Researcher: The target is a LexA repressor DNA-binding domain-containing protein: MQRRKLTRTTLRIYRYMILRGKAVGVRELQRKMKLSSPSLVLYHLNKLEKMGLIVRDLNGKYMANKNNIDLSLLKDIMMVGNISISKYFFYATFITSLLIAYIFLRPWIIDDTYILGLLIGVSSATIFWYETFKSLK

The starting antibody Fv, with its heavy (H:) and light (L:) chains each numbered sequentially, is: VH: QVQLVQSGAEVKKPGASVKVSCKASGFTFTNSSMHWVRQAPGQRLEWMGWIDLGTGETIYDAKFQGRVTITRDTSASTAYMELSSLRSEDTAVYYCARDSYDSSSFGVWGQGTLVTVSS VL: DIVMTQSPDSLAVSLGERATINCKSSQSLLVEDSDDNFLAWYQQKPGQPPKLLIYWASDRASGVPDRFSGSGSGTDFTLTISSLQAEDVAVYYCKQEFIPPTFGGGTKVEIK

The two are predicted to dock like this:
């Protein structure tokens, strides 16, 4: 009935398992999450397993439960087909496309309006690409 | 119903090796991990190592690194601990213990195996 | 490397009275970003393996009577037996639950 509290580290592990898409062992998770002890990995996996968000395979490795994906825990990640991607990737790609369109569809006359448009477009694209790479860590 | 049954007591001479078995029942063997802990007479409990029963990965305490080997046989639902180059100070009761499903604590223990090292 | 220190080494308590056992760790056992501490308490009677009483400092294991309670956080932890019974005569150990785990020296509880 009552949902267990999830820490930031628990959510990082779940996010990694979703993005990886394959079963993972305790030692791999320890290395990737830079946790000081395998016991910490087991602590977080226990929380996720009790919520039904992960399952174990025949070899005792853990993987995300594809039948019970909790999208509220994955605010920064969007699933497109069988591929999970950051929502910032979509924003970054969209803004970059608009910037390219602005450059090629506008007459190549350098004036105050053109320079302002470039500055806005470049700044926005830079911010979203930064957020995209940050969200993949 | 969850149960760990260890092999019987052993008497060994210094320099020999001992291999203690721990047979599991009542749970899915490959979904657990197992610890080995020993207790010399009148002394505190001493952790020796850990094994992931599914993957076979191990971690050993530095004190026993090089002398202890922990293995498992998934078809027999049995874990093994082998300690080589025995000394008289290795005389102790050796336990296997399963991680609790809920807590990573040692929730289920074997009955213990007394290993006596004497000349 | 985490050293666990128990006090007292032995304790004599009258039946029905409160028994209090302390455990101190050399490092914080608090799980980062959590309220949970990686400390367990075990009971061991002669000729038997240890029995888990308390995990995560305060959670009672299944089948453990309500008279057993754990408290504390960080580096200082306490096991309390609110009303000592005859069957509670044993040695009690704390253990930190990180790998490699380490045990306390034990506290022998006796009837006064």
């Amino acid at each position: 009935m009552q949902r267990r509290k999830l820490t930031r580290t628990t959510l990082r592990i779940y996010r990694y398992m979703i993005l990886r898409g394959k079963a993972v062992g305790v030692r791999e998770l320890q290395r990737k999450m830079k946790l000081s002890s395998p016991s910490l990995v087991l602590y977080h996996l226990n929380k996720l397993e009790k919520m039904g968000l992960i399952v174990r395979d025949l070899n005792g490795k853990y993987m995300a439960n594809k039948n019970n994906i909790d999208l509220s825990l994955l605010k920064d990640i969007m699933m497109v087909g069988n591929i999970s991607i950051s929502k910032y990737f979509f924003y970054a790609t969209f803004i970059t496309s608009l910037l390219i369109a602005y450059i090629f569809l506008r007459p190549w006359i350098i004036d105050d309006t053109y320079i302002l448009g470039l500055l806005i477009g470049v700044s926005s694209a830079t911010i979203f690409w930064y957020e995209t790479f940050k969200s993949l860590k | 119903q969850v149960q760990l049954v260890q092999s019987g007591a052993e008497v060994k001479k210094p320099g020999a090796s001992v291999k203690v078995s721990c047979k599991a029942s009542g749970f899915t063997f490959t979904n657990s991990s197992m610890h080995w802990v020993r207790q010399a007479p009148g002394q505190r409990l001493e952790w020796m190592g850990w094994i992931d029963l599914g993957t076979g990965e191990t971690i050993y305490d530095a004190k026993f690194q090089g002398r202890v080997t922990i293995t498992r046989d998934t078809s027999a639902s049995t874990a093994y601990m082998e300690l080589s180059s025995l000394r008289s100070e290795d005389t102790a009761v050796y336990y296997c213990a399963r991680d609790s499903y809920d807590s990573s604590s040692f929730g289920v223990w074997g009955q213990g195996t007394l290993v006596t090292v004497s000349s | 490397d985490i050293v666990m220190t128990q006090s007292p080494d032995s304790l004599a308590v009258s039946l029905g009275e409160r028994a209090t056992i302390n455990c101190k760790s050399s490092q914080s056992l608090l799980v980062e970003d959590s309220d949970d501490n990686f400390l367990a308490w075990y009971q061991q009677k002669p000729g038997q393996p240890p029995k888990l009483l308390i995990y995560w400092a305060s959670d009672r294991a299944s089948g453990v009577p309500d008279r057993f309670s754990g408290s504390g956080s960080g580096t200082d932890f306490t096991l309390t037996i609110s009303s000592l019974q005859a069957e509670d005569v044993a040695v009690y150990y704390c253990k930190q639950e990180f790998i490699p785990p380490t045990f306390g020296g034990g506290t022998k509880v006796e009837i006064k």

Modeller: All structures and binding effects discussed here are inferred by computation, not observed in experiments.

Researcher: What does H:Y101K/L:F98L do in CDR-H3 and CDR-L3?

Modeller: It is predicted to be advantageous and becomes the reference, the design that mutants are built on and compared with. H:Tyr101 makes a backbone hydrogen bond to target Asn46, whereas the lysine only grazes Asn46 and Glu49. L:Leu98 keeps the phenylalanine's packing against target Ser37 and Leu40 with less bulk, and L:Asp33 gains hydrogen bonds to target Thr7 and Thr9. Neither mutation can be credited alone.

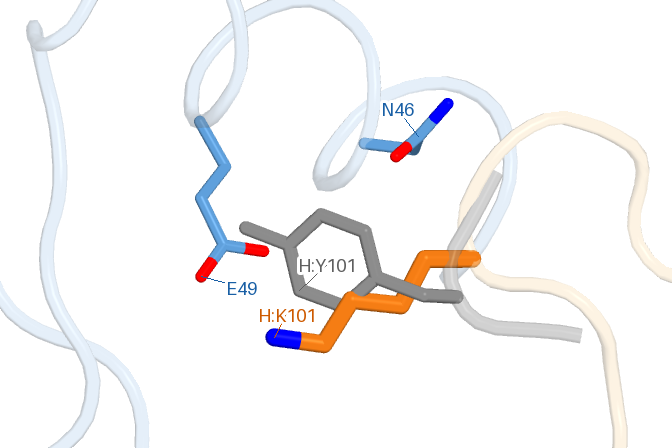
H:Y101K near Asn46 and Glu49, with the old side chain gray, the new one orange and target residues blue. These views use one predicted model apiece and draw its polar contacts as dashes; only those that persist from model to model count as bonds in the text.

Researcher: What about L:D33N/L:E97Y, in CDR-L1 and CDR-L3?

Modeller: This mutant underperforms in silico, so the reference stays. L:Asp33 hydrogen-bonds along target Thr7, Arg8 and Thr9, and the L:Glu97 backbone bonds to target Ser39. The mutant, lacking both negative charges, cannot be placed reliably, so its contacts are unknown.

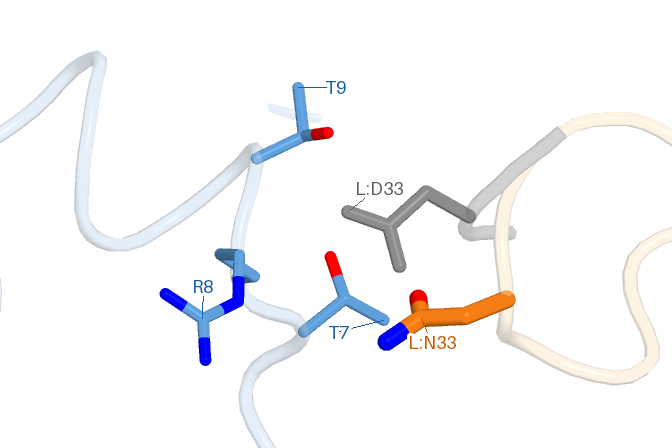
L:D33N overlaid on the reference pose, beside target Thr7, Arg8 and Thr9.

Researcher: How does H:T55S fare in CDR-H2?

Modeller: The modelled interface improves, and the serine is kept. Packing shifts from target Lys61 to Gly60. H:Trp50 gains contact with target Val26 and Leu42, and H:Glu57 bonds to the Val26 backbone, although H:Asn31 lets go of target Arg56. Dropping threonine's methyl group may let the loop settle differently.

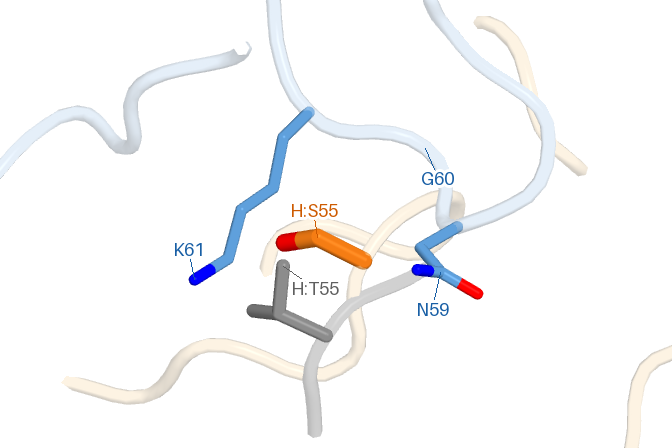
H:T55S with target Asn59, Gly60 and Lys61.

Researcher: And L:I99L, in CDR-L3?

Modeller: It is predicted to diminish binding and is dropped. Both isomers rest against target Pro38 and use their backbone to hydrogen-bond to Ser37 and Ser39. H:Lys101 is no longer close to the like-charged target Arg56, which should help if anything, so the contacts do not explain the result.

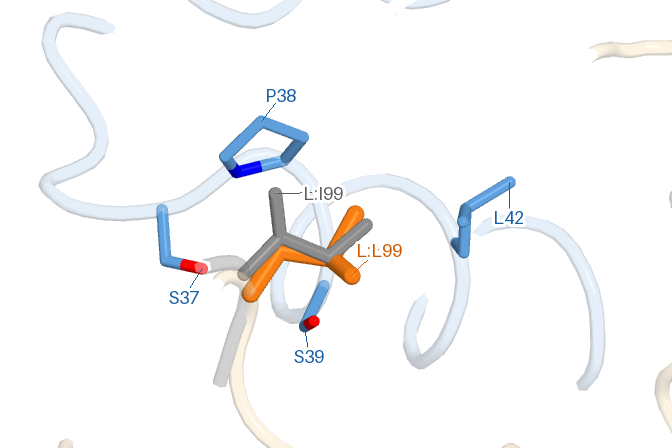
L:I99L with target Ser37, Pro38, Ser39 and Leu42.

Researcher: What happens when two side chains shrink, in H:S55G/L:L98A?

Modeller: The pair is predicted to be severely damaging, and neither is adopted. In the reference, H:Ser55 lies against target Gly60, and L:Leu98 against target Ser37 and Leu40. No trustworthy arrangement emerges for the mutant. Glycine may loosen its loop and alanine may leave a gap, but their effects cannot be separated.

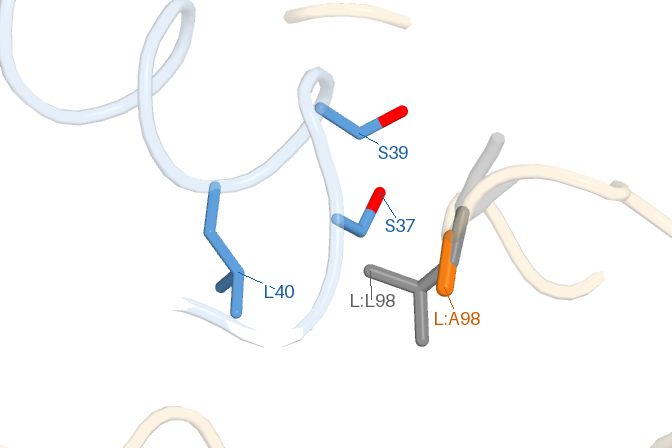
L:L98A with target Ser37, Ser39 and Leu40.

Researcher: What does H:S104L do in CDR-H3?

Modeller: It is predicted to boost binding and joins the reference. The serine has no consistent partner, whereas leucine reaches Ser39, Leu42 and Tyr43 on a target helix, plausibly burying more of that partly hydrophobic face. Elsewhere, L:Asp59 gains a salt bridge to target Arg3.

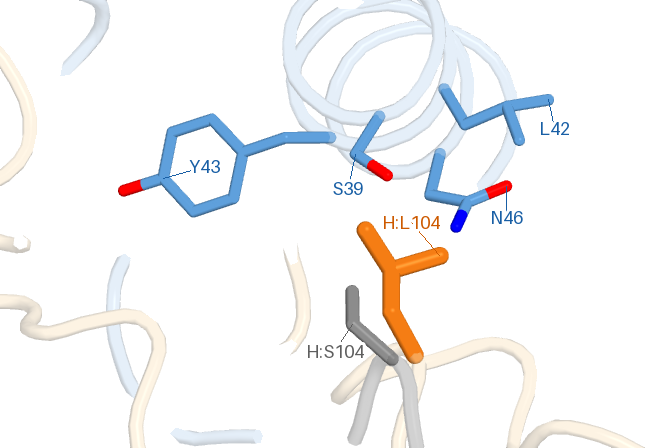
H:S104L with target Ser39, Leu42, Tyr43 and Asn46.

Researcher: And H:D102G, in the same loop?

Modeller: It is predicted to be tolerated, with essentially no change, and the aspartate stays. Glycine gives up a salt bridge to target Lys50 and merely brushes Asn46. That bridge may contribute little, as is common when water competes for the charges.

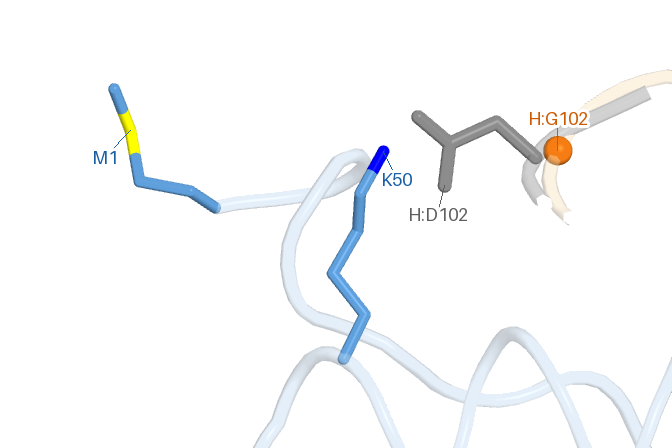
H:D102G with target Met1 and Lys50.

Researcher: How does L:I99L behave now that H:Leu104 is present?

Modeller: It again underperforms in silico and is set aside. Leucine retains isoleucine's contacts with target Ser37, Pro38 and Ser39, while L:Asp36 and L:Asp59 lose salt bridges to target Arg3. The earlier leucine mutant suffers without those losses, so side-chain shape may be the shared cause.

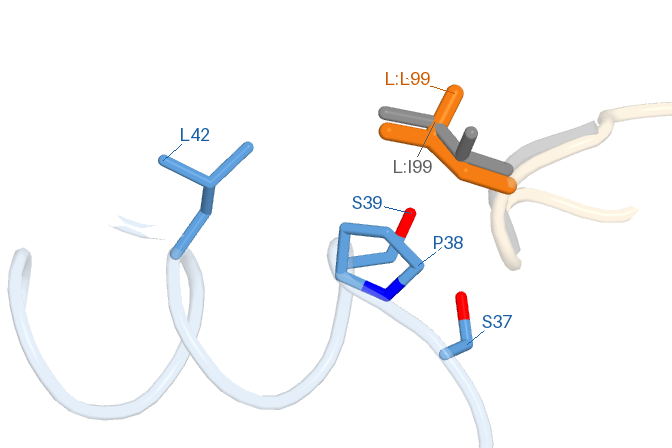
L:I99L beside target Ser37, Pro38, Ser39 and Leu42.

Researcher: What comes of H:I59N, in CDR-H2?

Modeller: The modelled interface deteriorates sharply, so isoleucine remains. It sits against the nonpolar ring of target Pro38, which the polar asparagine scarcely reaches. H:Trp50 also loses target Val26 and Leu42, and H:Ser55 loses target Gly60, suggesting that this hydrophobic contact helps seat the whole loop.

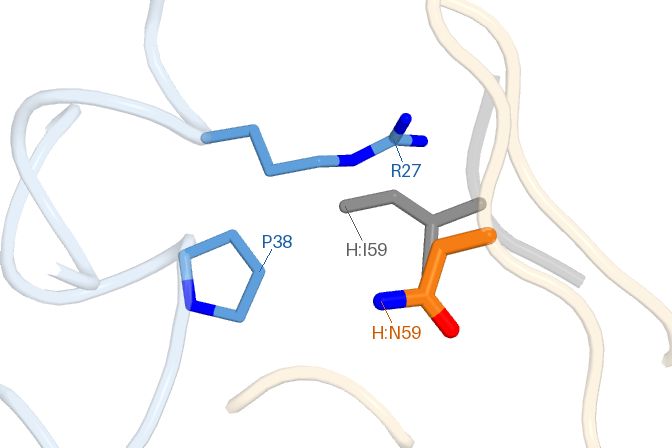
H:I59N with target Arg27 and Pro38.

Researcher: What about H:W50S/L:D59L, in CDR-H2 and CDR-L2?

Modeller: It is predicted to diminish binding greatly and is not carried forward. Neither new residue holds a steady contact: tryptophan's packing with target Val26 and Leu42 disappears, as does aspartate's bridge to target Arg3. H:Ser55 and H:Glu57 lose contacts too. Uncovering the hydrophobic patch is a plausible cause, though this pair cannot establish it.

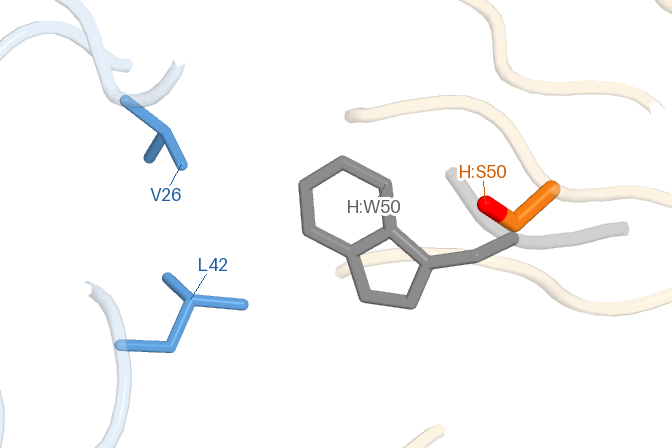
H:W50S with target Val26 and Leu42.

Researcher: And L:D59E on its own?

Modeller: The prediction is essentially unchanged, and the reference stands. Glutamate keeps the charge but loses the bridge to target Arg3, as does L:Asp36. Those bridges therefore look dispensable, which points tentatively to H:W50S in the previous pair.

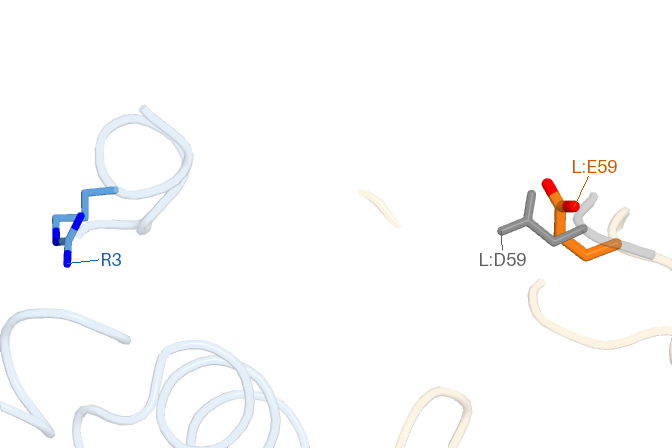
L:D59E with target Arg3.

Researcher: How does H:T58Y fare in CDR-H2?

Modeller: It is predicted to be neutral and is not retained. Threonine's backbone bond to target Arg27 gives way to a glancing contact, so the aromatic ring seems to add little. L:Asp35 gains bonds to target Tyr43 and Lys47, perhaps offsetting the loss of the Arg3 bridges and of L:Ser34's hydrogen bond to Tyr43.

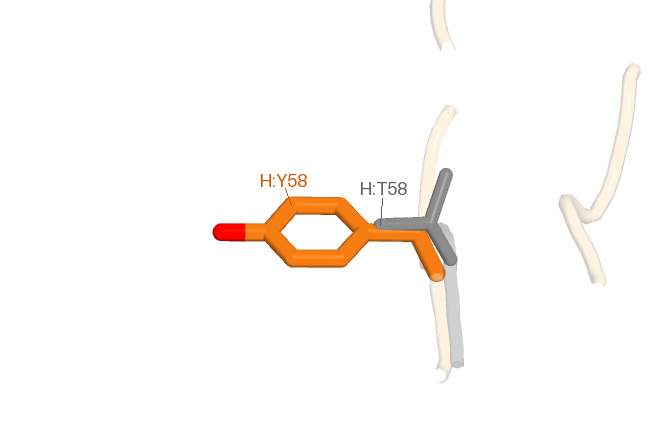
H:T58Y, with no target residue near enough to be drawn.

Researcher: What does L:I99M do?

Modeller: It outperforms the reference in silico and replaces it. Methionine preserves the backbone bonds to target Ser37 and Ser39 and the packing against Pro38. L:Asp35 replaces L:Ser34 in bonding to target Tyr43 and the Arg3 bridges go, but both shifts also accompany the neutral H:T58Y. A flexible, unbranched chain may fit better than isoleucine or leucine, though the contacts do not show why.

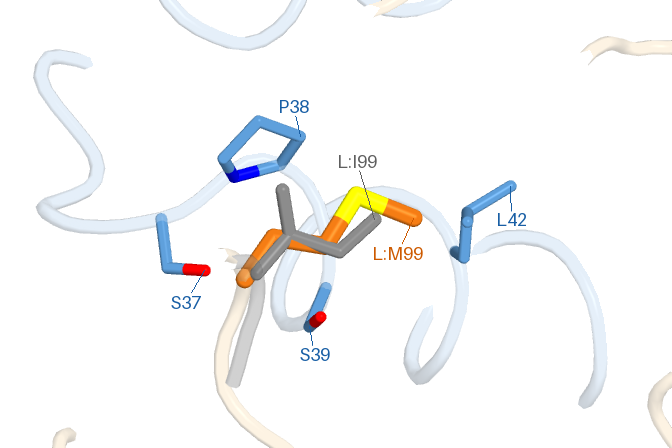
L:I99M with target Ser37, Pro38, Ser39 and Leu42.

Researcher: What about L:D33N alone?

Modeller: It is predicted to be highly damaging, and aspartate is retained. In this reference L:Asp33 forms a salt bridge with target Arg8, while the mutant's placement is uncertain. Asparagine is nearly the same size but uncharged, which suggests that the negative charge matters here.

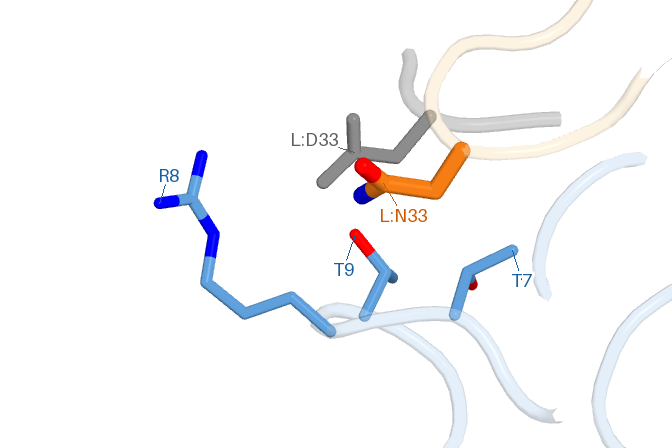
L:D33N superimposed on the reference pose, near target Thr7, Arg8 and Thr9.

Researcher: And H:E57S/L:L98S, in CDR-H2 and CDR-L3?

Modeller: This mutant underperforms badly in silico and is discarded. H:Glu57 lies against target Gly25 and Val26 and hydrogen-bonds to the backbone of Val26 and Arg27, while L:Leu98 covers target Ser37 and Leu40. Serine may be too short for the first role and too small and polar for the second, but there is no dependable model of this complex, and either mutation could be responsible.

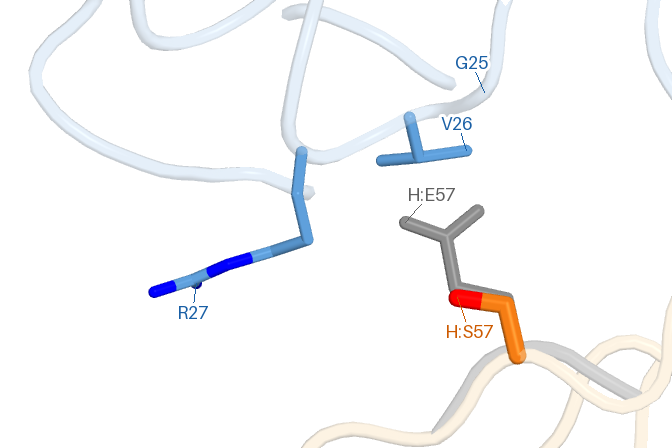
H:E57S overlaid on the reference pose, beside target Gly25, Val26 and Arg27.

Researcher: Which design is best overall?

Modeller: The one carrying H:T55S/H:Y101K/H:S104L/L:F98L/L:I99M. It far outperforms the starting Fv in silico, although its interface is predicted with only moderate confidence. Its sequence is: VH: QVQLVQSGAEVKKPGASVKVSCKASGFTFTNSSMHWVRQAPGQRLEWMGWIDLGSGETIYDAKFQGRVTITRDTSASTAYMELSSLRSEDTAVYYCARDSKDSLSFGVWGQGTLVTVSS VL: DIVMTQSPDSLAVSLGERATINCKSSQSLLVEDSDDNFLAWYQQKPGQPPKLLIYWASDRASGVPDRFSGSGSGTDFTLTISSLQAEDVAVYYCKQELMPPTFGGGTKVEIK

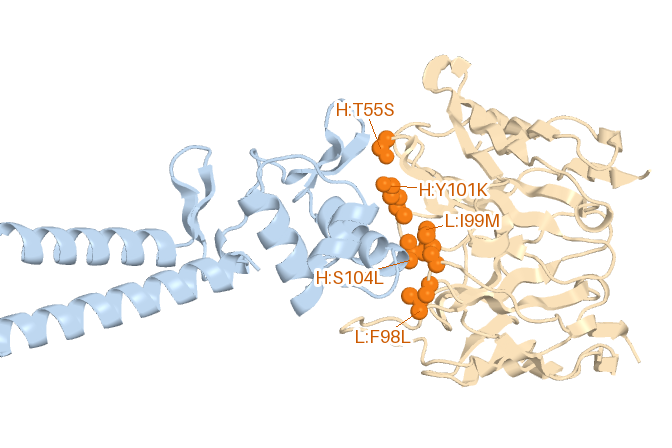
The final complex, with the target pale blue, the binder pale orange and side chains that differ from the start as orange spheres.

Researcher: What does this target want from a binder?

Modeller: The predictions favor hydrophobic coverage of the target helix from Pro38 to Tyr43, plus nearby Val26. That means tryptophan at H:50, isoleucine at H:59, leucine at H:104 and L:98, and methionine at L:99, with L:Phe38 and L:Trp56 against target Tyr43.

Around that core, they favor a small serine at H:55 and a negative charge at L:33 facing target Arg8. In the final model H:Glu57 bonds to the target backbone and H:Lys101 bridges to target Glu49, though neither position is tested alone. The bridges to target Arg3 and Lys50 appear optional.

The predictions argue against neutralizing L:Asp33, putting polar asparagine at H:59 or using leucine at L:99. Less certainly, since the evidence comes from paired mutations, they also disfavor cutting H:Trp50, H:Glu57 or L:Leu98 down to small side chains.